Side-chain swaps in a nanobody modelled against the toxin RelE

The target was the addiction module toxin RelE from Methylocella silvestris. Its site was a largely helical surface with adjoining strand and loop residues, approached by all three binding loops (CDRs) of a 119-residue nanobody. Every structure and every verdict on binding came from a prediction of the interface, and none was measured.

Target sequence: MKAYRTRSFQREAKNDGVSDEDCAEALRRAERGLIDADLGGCLIKQRIPRGNRGAAKGSSAIIFYKREEIAVYLHIFPKSGKANLTRSELEAYRAFAQELEKLTAEKFEELVAKKGWRELQI

Starting nanobody: EVQLQESGGGLVQAGGSLRLSCAASGRTDSIYVMGWFRQAPGKEREFVAEINWELGTTYYADSVKGRFTISRDNAKNTVYLQMNSLKPEDTAVYYCAARLFSRSDVYYWGQGTQVTVSS

Co-folded model of the target and the binder:
């Protein structure tokens, strides 16, 4: 399983206080078959549990996901934001997911090496 | 919202080159694609080129393939259009355009920059 975070997701996660381990746990749940919402087009929505304690509010992430193969973290809903994508947003993320399906492993390596993507350790 | 500012237009002889720039500011964290359209006098605005912001993949109108190259500088939130082998038919106002994931149903537009190619 390979997991990546886009440059945009990384900025959103930082702003919302979401750590790498918070993301990894949400993906481990999906790998066990615990998917919070299936959005179609290889997209899922997962709650991201906080890795530290307190009365923290859960965040949700939009993930391009193919079980046992690949995940790409695309977007995070801030805790004070909306609960779901609009139709227009979902159409854009589905179009982006179709582009992701065309990429080779070499292109993902290039995105990490040169375009600010980061691999997530599971 | 996102704001777009073009620069680099001007007058050039046929066969020459120009490089256009477009700087994005505001809500740049949700940019899906950026690109260029152009509009010649009396004609409809037409697509020229686009680049996927995260992936760097590009798409070009047939009329400019092999002559124009779109690229980006993520650190500066800037997209470029390198225009080579310019023809009088390339004369137009060039508009920077962006689509955001948050509003993929509309384009955000710059003010435009004039490109004039003399024979």
């Amino acid at each position: 399983m390979k997991a990546y975070r886009t440059r945009s997701f990384q900025r959103e996660a930082k702003n919302d206080g979401v750590s790498d381990e918070d993301c990894a746990e949400a993906l481990r749940r999906a790998e066990r078959g615990l998917i919070d919402a299936d959005l179609g087009g290889c997209l899922i929505k997962q709650r991201i549990p906080r890795g530290n304690r307190g009365a923290a509010k859960g965040s949700s992430a939009i993930i391009f996901y193919k079980r046992e193969e690949i995940a790409v973290y695309l977007h995070i809903f801030p805790k004070s934001g909306k609960a779901n994508l609009t139709r227009s947003e979902l159409e854009a993320y589905r179009a982006f997911a179709q582009e992701l399906e065309k990429l080779t492993a070499e292109k993902f390596e290039e995105l990490v090496a040169k375009k600010g993507w980061r691999e997530l350790q599971i | 919202e996102v704001q777009l500012q073009e620069s680099g237009g001007g007058l050039v002889q046929a066969g020459g080159s120009l490089r256009l720039s477009c700087a994005a500011s505001g809500r740049t964290d949700s940019i899906y694609v950026m690109g260029w359209f152009r509009q010649a006098p009396g004609k409809e605005r037409e697509f020229v080129a686009e680049i996927n912001w995260e992936l760097g993949t590009t798409y070009y109108a047939d009329s400019v393939k092999g002559r124009f190259t779109i690229s980006r500088d993520n650190a500066k939130n800037t997209v470029y259009l390198q225009m080579n082998s310019l023809k009088p038919e390339d004369t137009a106002v060039y508009y920077c355009a962006a689509r955001l994931f948050s509003r993929s149903d509309v384009y955000y537009w710059g003010q435009g920059t004039q490109v004039t190619v003399s024979s």

Residues were numbered sequentially along each chain, without an antibody numbering scheme. All swaps were in the nanobody, and each mutant was built on and compared with the baseline, the best design up to that point.

The first mutant changed phenylalanine 101 to leucine and serine 102 to arginine in CDR3. Phe101 had packed against target Ala92, Tyr93 and Phe96, while Ser102 had grazed target Glu89. The modelled interface deteriorated sharply. No reliable pose emerged, so new contacts could not be assigned. Losing an aromatic ring or adding a bulky charge might each have been responsible.

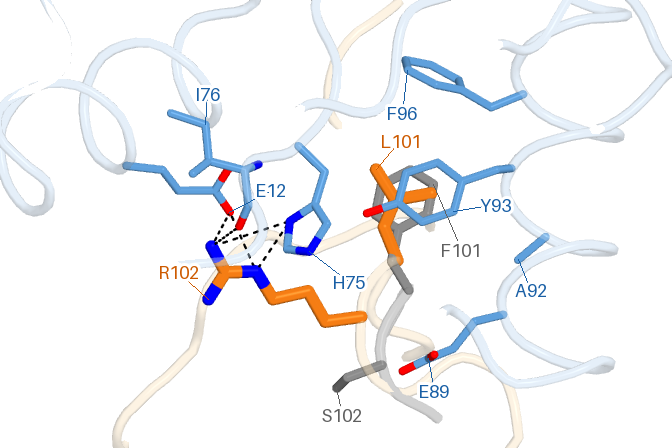
Phenylalanine 101 to leucine and serine 102 to arginine near target Glu89, Ala92, Tyr93 and Phe96, with old side chains gray, new ones orange and target residues blue. The close-ups each come from a single predicted structure, whose polar contacts are dashed; the discussion ignores those that don't recur across predictions.

Also in CDR3, arginine 103 to threonine was paired with aspartate 105 to tyrosine. Arg103 had brushed target Ser88, and Asp105 had rested against it. The calculation disfavored this mutant. Tyr105 still packed on Ser88 and Thr103 made no lasting contact, so two charges had been removed for no apparent gain.

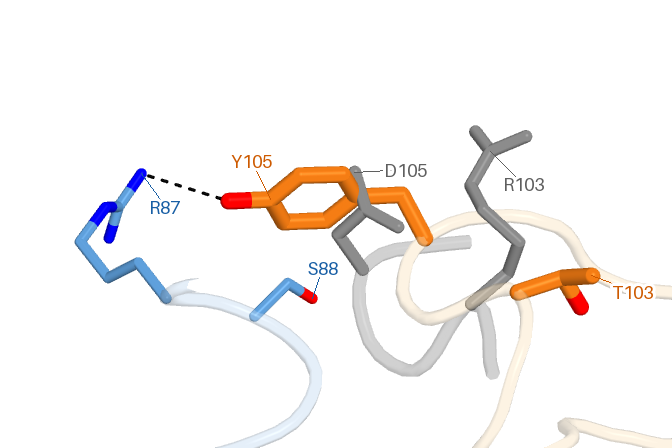
Arginine 103 to threonine and aspartate 105 to tyrosine beside target Arg87 and Ser88.

The next mutant combined aspartate 29 to methionine in CDR1 with threonine 57 to asparagine in CDR2. Asp29 had made a backbone hydrogen bond to target Ser8 and lain near the like-charged target Glu12; Thr57 had skimmed target Glu99. Weaker binding was predicted. The pose shifted, leaving Met29 without a stable partner and Asn57 just reaching target Lys107. Nanobody Ile31 gained packing, but this apparently did not offset lost contacts with target Phe96, Lys107 and Trp117.

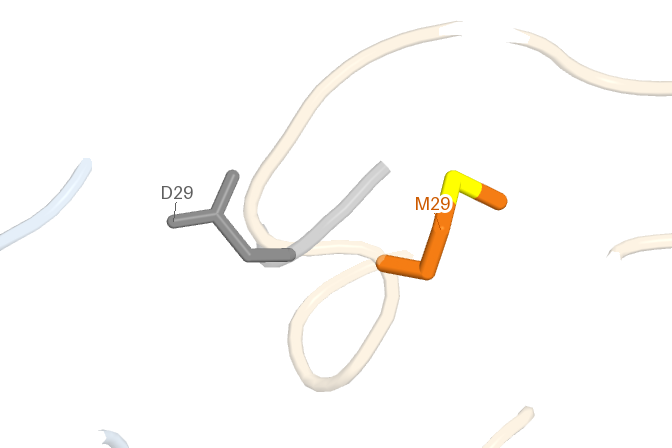
Aspartate 29 to methionine, with the old binder laid onto the new pose and no target residue near enough to draw.

Glutamate 54 to aspartate was tested alone in CDR2. Glu54 had packed on target Thr6 and Phe96 and hydrogen-bonded to the backbone of Arg7 and Ser8, as well as to the Ser8 and Trp117 side chains. The modelled interface deteriorated. Asp54 packed on Phe96 and Trp117 but made none of those bonds, probably because it was one methylene too short in this pose. A new salt bridge from nanobody Asp29 to target Arg11 did not compensate.

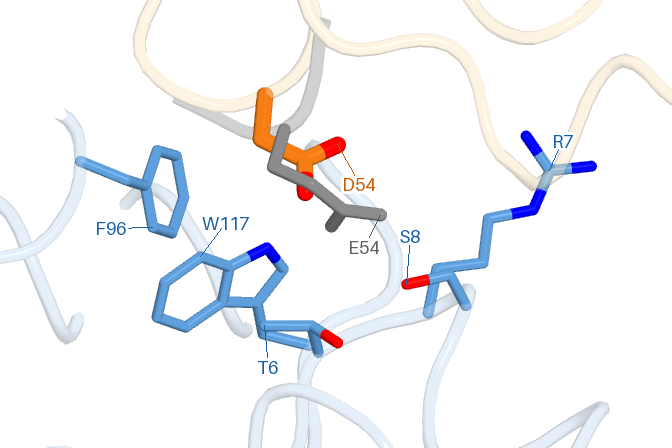
Glutamate 54 to aspartate among target Thr6, Arg7, Ser8, Phe96 and Trp117.

Aspartate 29 to tyrosine was then combined with phenylalanine 101 to histidine, altering the residues that had met target Ser8 and the Ala92, Tyr93 and Phe96 patch, respectively. This mutant was predicted to bind more weakly. In a shifted pose, Tyr29 hydrogen-bonded to target Glu89 and His101 moved to target Ala95 and Glu99, while hydrogen bonds to target Ser88, Lys107 and Trp117 disappeared. The more polar histidine may have suited the hydrophobic patch poorly, although its effect was not isolated.

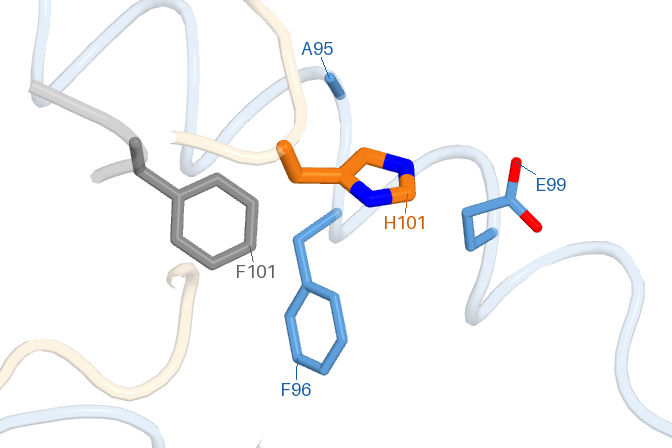
Phenylalanine 101 to histidine near target Ala95, Phe96 and Glu99, with the old binder laid onto the new pose.

In CDR1, a single swap took tyrosine 32 to phenylalanine. Tyr32 had packed on target Phe96. The modelled interface improved, and this mutant became the baseline. Phe32 kept that contact and added target Ala92 and Ala95, while nanobody Tyr59 reached target Glu99 and Lys102. Removing the hydroxyl probably let the ring settle against a nonpolar helix face.

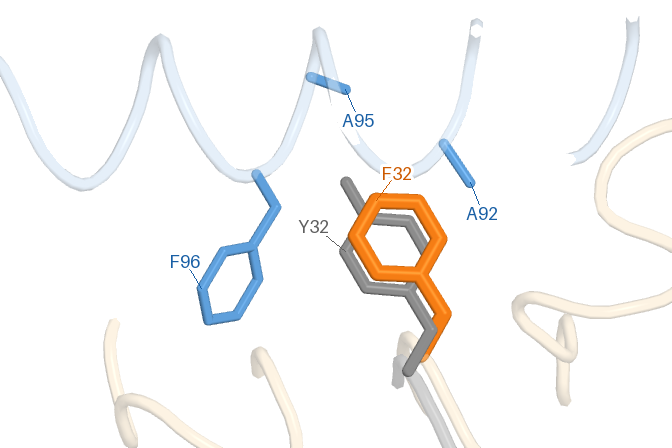
Tyrosine 32 to phenylalanine against target Ala92, Ala95 and Phe96.

Glutamate 54 to aspartate was next paired with serine 104 to proline in CDR3. Glu54 had bonded to target Ser8 and Trp117 and touched Phe96; Ser104 had bonded to the backbone of target Ser88 and touched Ala92. The calculation favored the pair, and both swaps were carried forward. The pose shifted: Asp54 formed a salt bridge with target Arg7 and a hydrogen bond with Trp117, and Pro104 packed on target Glu89, Ala92 and Tyr93. Nanobody Phe32 lost its two alanine contacts. Since Asp54 alone had been disfavored earlier, proline may have stiffened CDR3 in a pose that accommodated the shorter acid.

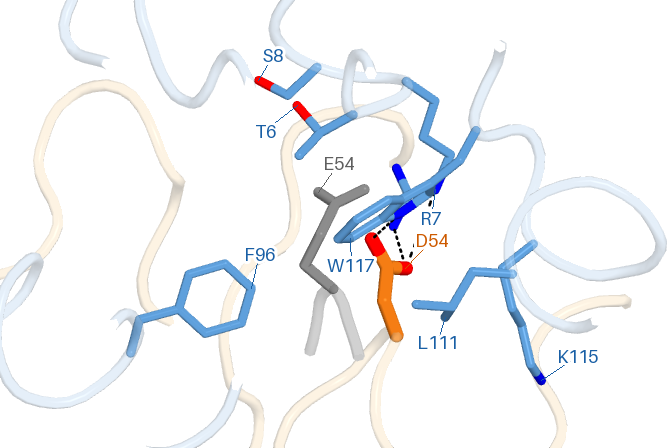
Glutamate 54 to aspartate near target Arg7, Ser8, Phe96 and Trp117.

The following mutant changed asparagine 52 to tyrosine in CDR2 and phenylalanine 101 to tryptophan. Asn52 had touched target Phe96. Phe101, in the shifted pose, had packed on target Thr6, Ser8 and Phe96 and made a backbone hydrogen bond to Tyr93. Tighter binding was predicted, and both swaps entered the baseline. Tyr52 spanned target Phe96 and Glu99, while Trp101 kept its predecessor's contacts and added target Leu74. The larger rings probably filled the space around Phe96 more completely, though their contributions could not be separated.

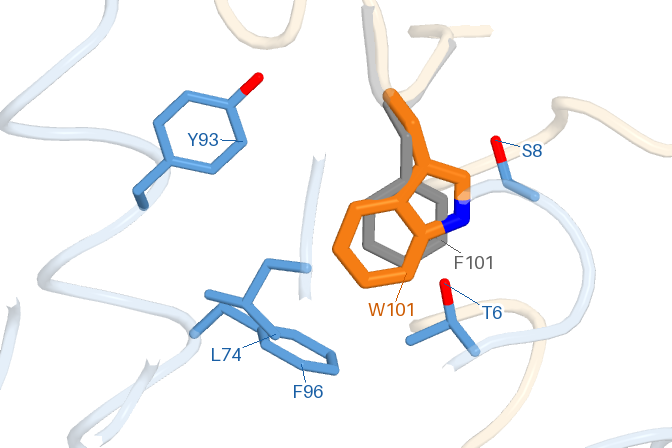
Phenylalanine 101 to tryptophan among target Thr6, Ser8, Leu74, Tyr93 and Phe96.

Proline 104 to phenylalanine replaced the residue lying against target Glu89, Ala92 and Tyr93. The calculation strongly disfavored it. Phe104 retained Ala92 and Tyr93 but lost Glu89. That small change hardly explained so large an effect; the ring may have been too bulky, or the loop may have lost useful rigidity.

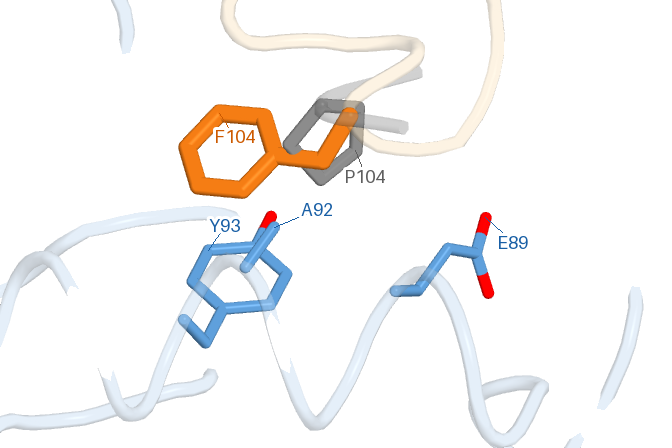
Proline 104 to phenylalanine beside target Glu89, Ala92 and Tyr93.

Serine 102 to arginine was then tried with proline 104 to serine. Ser102 had only grazed target His75, Glu89 and Tyr93, whereas Pro104 had sat firmly on its helix patch. The mutant was predicted to bind much more weakly. Arg102 gained a salt bridge with target Glu12 and a hydrogen bond to the backbone of target Ile76, but Ser104 scarcely reached the helix and nanobody Asp105 lost its bond to target Ser88. The new polar contacts apparently could not make up for looser CDR3 packing.

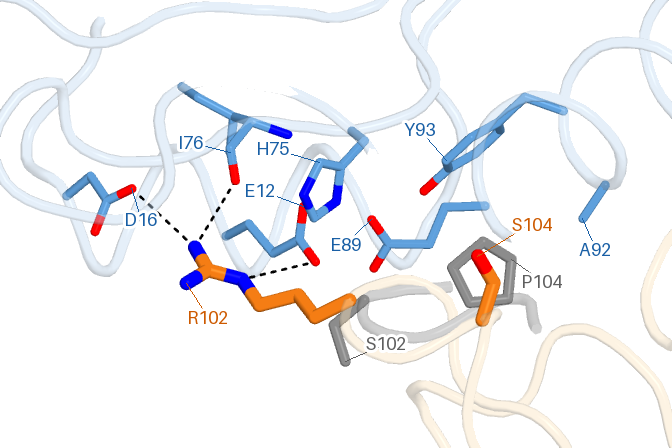
Serine 102 to arginine and proline 104 to serine near target Glu12, His75, Ile76, Glu89, Ala92 and Tyr93.

Serine 102 to threonine altered the same lightly engaged position by itself. The modelled interface was essentially unchanged, and the baseline stood. Thr102 packed on target Glu12 and His75, suggesting room for a methyl group but little benefit from it.

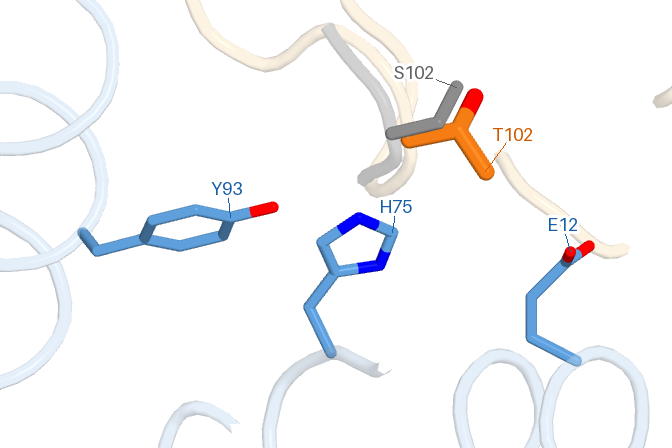
Serine 102 to threonine near target Glu12, His75 and Tyr93.

Another mutant paired phenylalanine 32 to tyrosine with proline 104 to alanine. Phe32 had contacted target Phe96, and Pro104 target Glu89, Ala92 and Tyr93. The modelled interface deteriorated. Tyr32 still met Phe96, but Ala104 missed Ala92, and the bond from nanobody Asp105 to target Ser88 was lost. Both the restored hydroxyl and the smaller side chain were plausible causes.

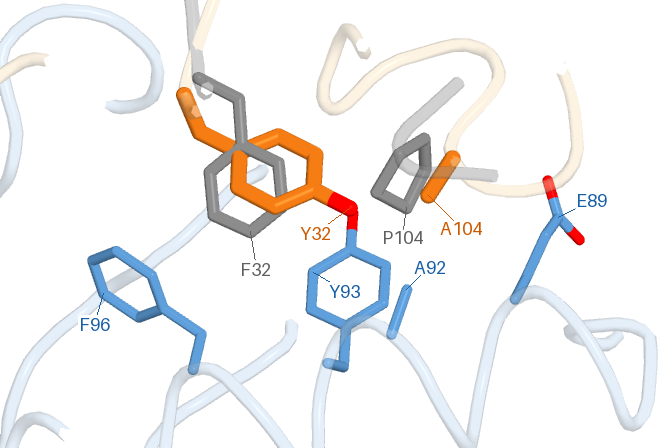
Phenylalanine 32 to tyrosine and proline 104 to alanine near target Glu89, Ala92, Tyr93 and Phe96.

Aspartate 54 to glutamate was combined with proline 104 to valine. Asp54 had packed on and bonded to target Trp117, while Pro104 had covered its three helix partners. Predicted binding stayed about level, and neither swap was kept. Glu54 preserved the hydrogen bond, and Val104 touched all three of proline's partners. Compact nonpolar bulk therefore seemed able to stand in for proline, at least alongside Glu54.

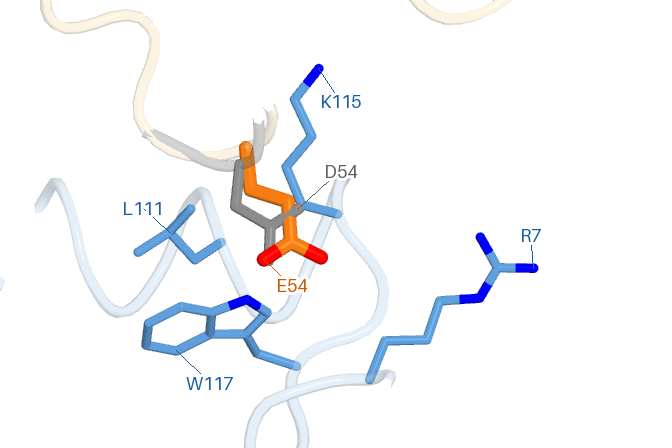
Aspartate 54 to glutamate near target Arg7, Leu111, Lys115 and Trp117.

Within CDR2, tyrosine 52 to asparagine accompanied leucine 55 to phenylalanine. Tyr52 had packed on target Phe96 and Glu99. Leu55 had packed on target Phe96, Leu111 and Trp117, with a backbone hydrogen bond to Lys107. The calculation disfavored this mutant by a wide margin. Phe55 additionally reached target Glu99, Leu100 and Leu103 but lost the backbone bond, and Asn52 was left almost out of contact. Broader packing at one position apparently could not offset these losses.

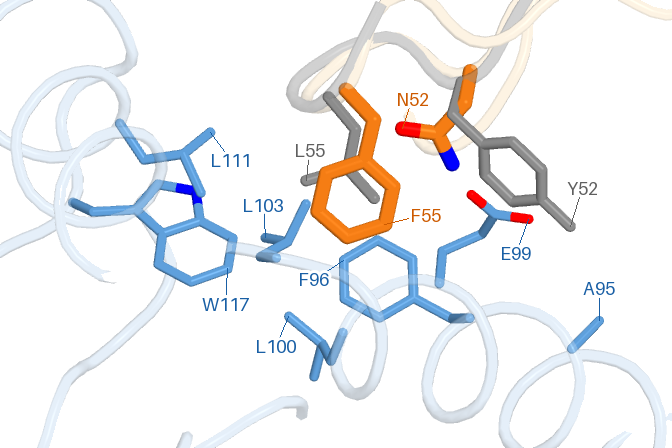
Tyrosine 52 to asparagine and leucine 55 to phenylalanine among target Phe96, Glu99, Leu100, Leu103, Leu111 and Trp117.

Phenylalanine 32 to methionine was tested with aspartate 54 to tryptophan, replacing a ring against target Phe96 and an acid bonded to target Trp117. The prediction was for weaker binding. Met32 still touched Phe96, and Trp54 packed on target Arg7 and Trp117 without the hydrogen bond. Losing that bond or the aromatic contact at position 32 may have accounted for the decline.

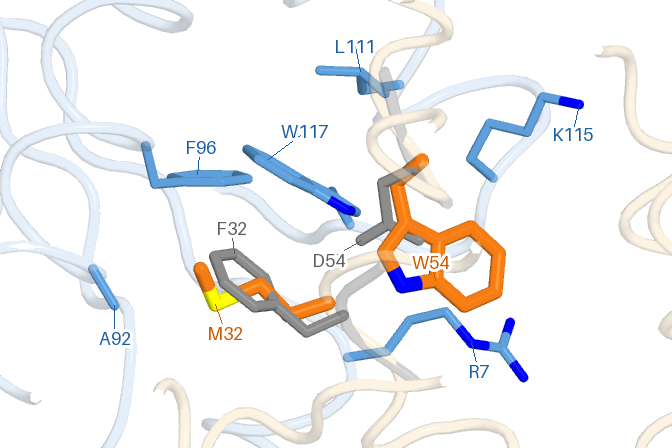
Phenylalanine 32 to methionine and aspartate 54 to tryptophan near target Arg7, Phe96 and Trp117.

The best design overall carried five swaps: tyrosine 32 to phenylalanine, asparagine 52 to tyrosine, glutamate 54 to aspartate, phenylalanine 101 to tryptophan and serine 104 to proline. It was predicted to bind far more tightly than the starting nanobody, with a confidently modelled interface.

Final nanobody: EVQLQESGGGLVQAGGSLRLSCAASGRTDSIFVMGWFRQAPGKEREFVAEIYWDLGTTYYADSVKGRFTISRDNAKNTVYLQMNSLKPEDTAVYYCAARLWSRPDVYYWGQGTQVTVSS

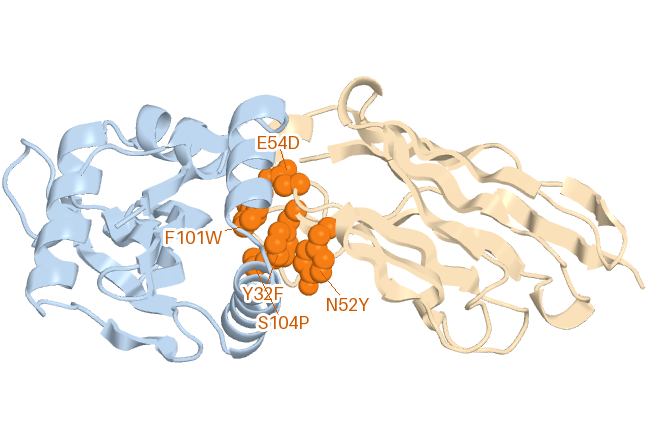
The whole final complex, with the target pale blue, the binder pale orange and side chains that differ from the start as orange spheres.

Overall, the predictions favored enclosing target Phe96 with nanobody Phe32, Tyr52, Leu55 and Trp101, although only Phe32 was shown to help on its own. They favored an acid at nanobody position 54 bonded to target Trp117, its preferred length depending on context, and a compact nonpolar residue, proline or valine, at 104 against target Glu89, Ala92 and Tyr93. Serine and threonine were both tolerated at 102. At the rim, nanobody Asp29, Tyr59 and Asp105 supplied polar contacts to target Arg11, Glu99 and Ser88, respectively.

The calculations argued against phenylalanine at nanobody position 104 and, less certainly because the swaps came in pairs, against serine or alanine there, leucine or histidine at 101, arginine at 102, phenylalanine at 55 and loss of the acid at 29 or 54. Extra contacts were not favored when they came at the expense of existing packing and hydrogen bonds.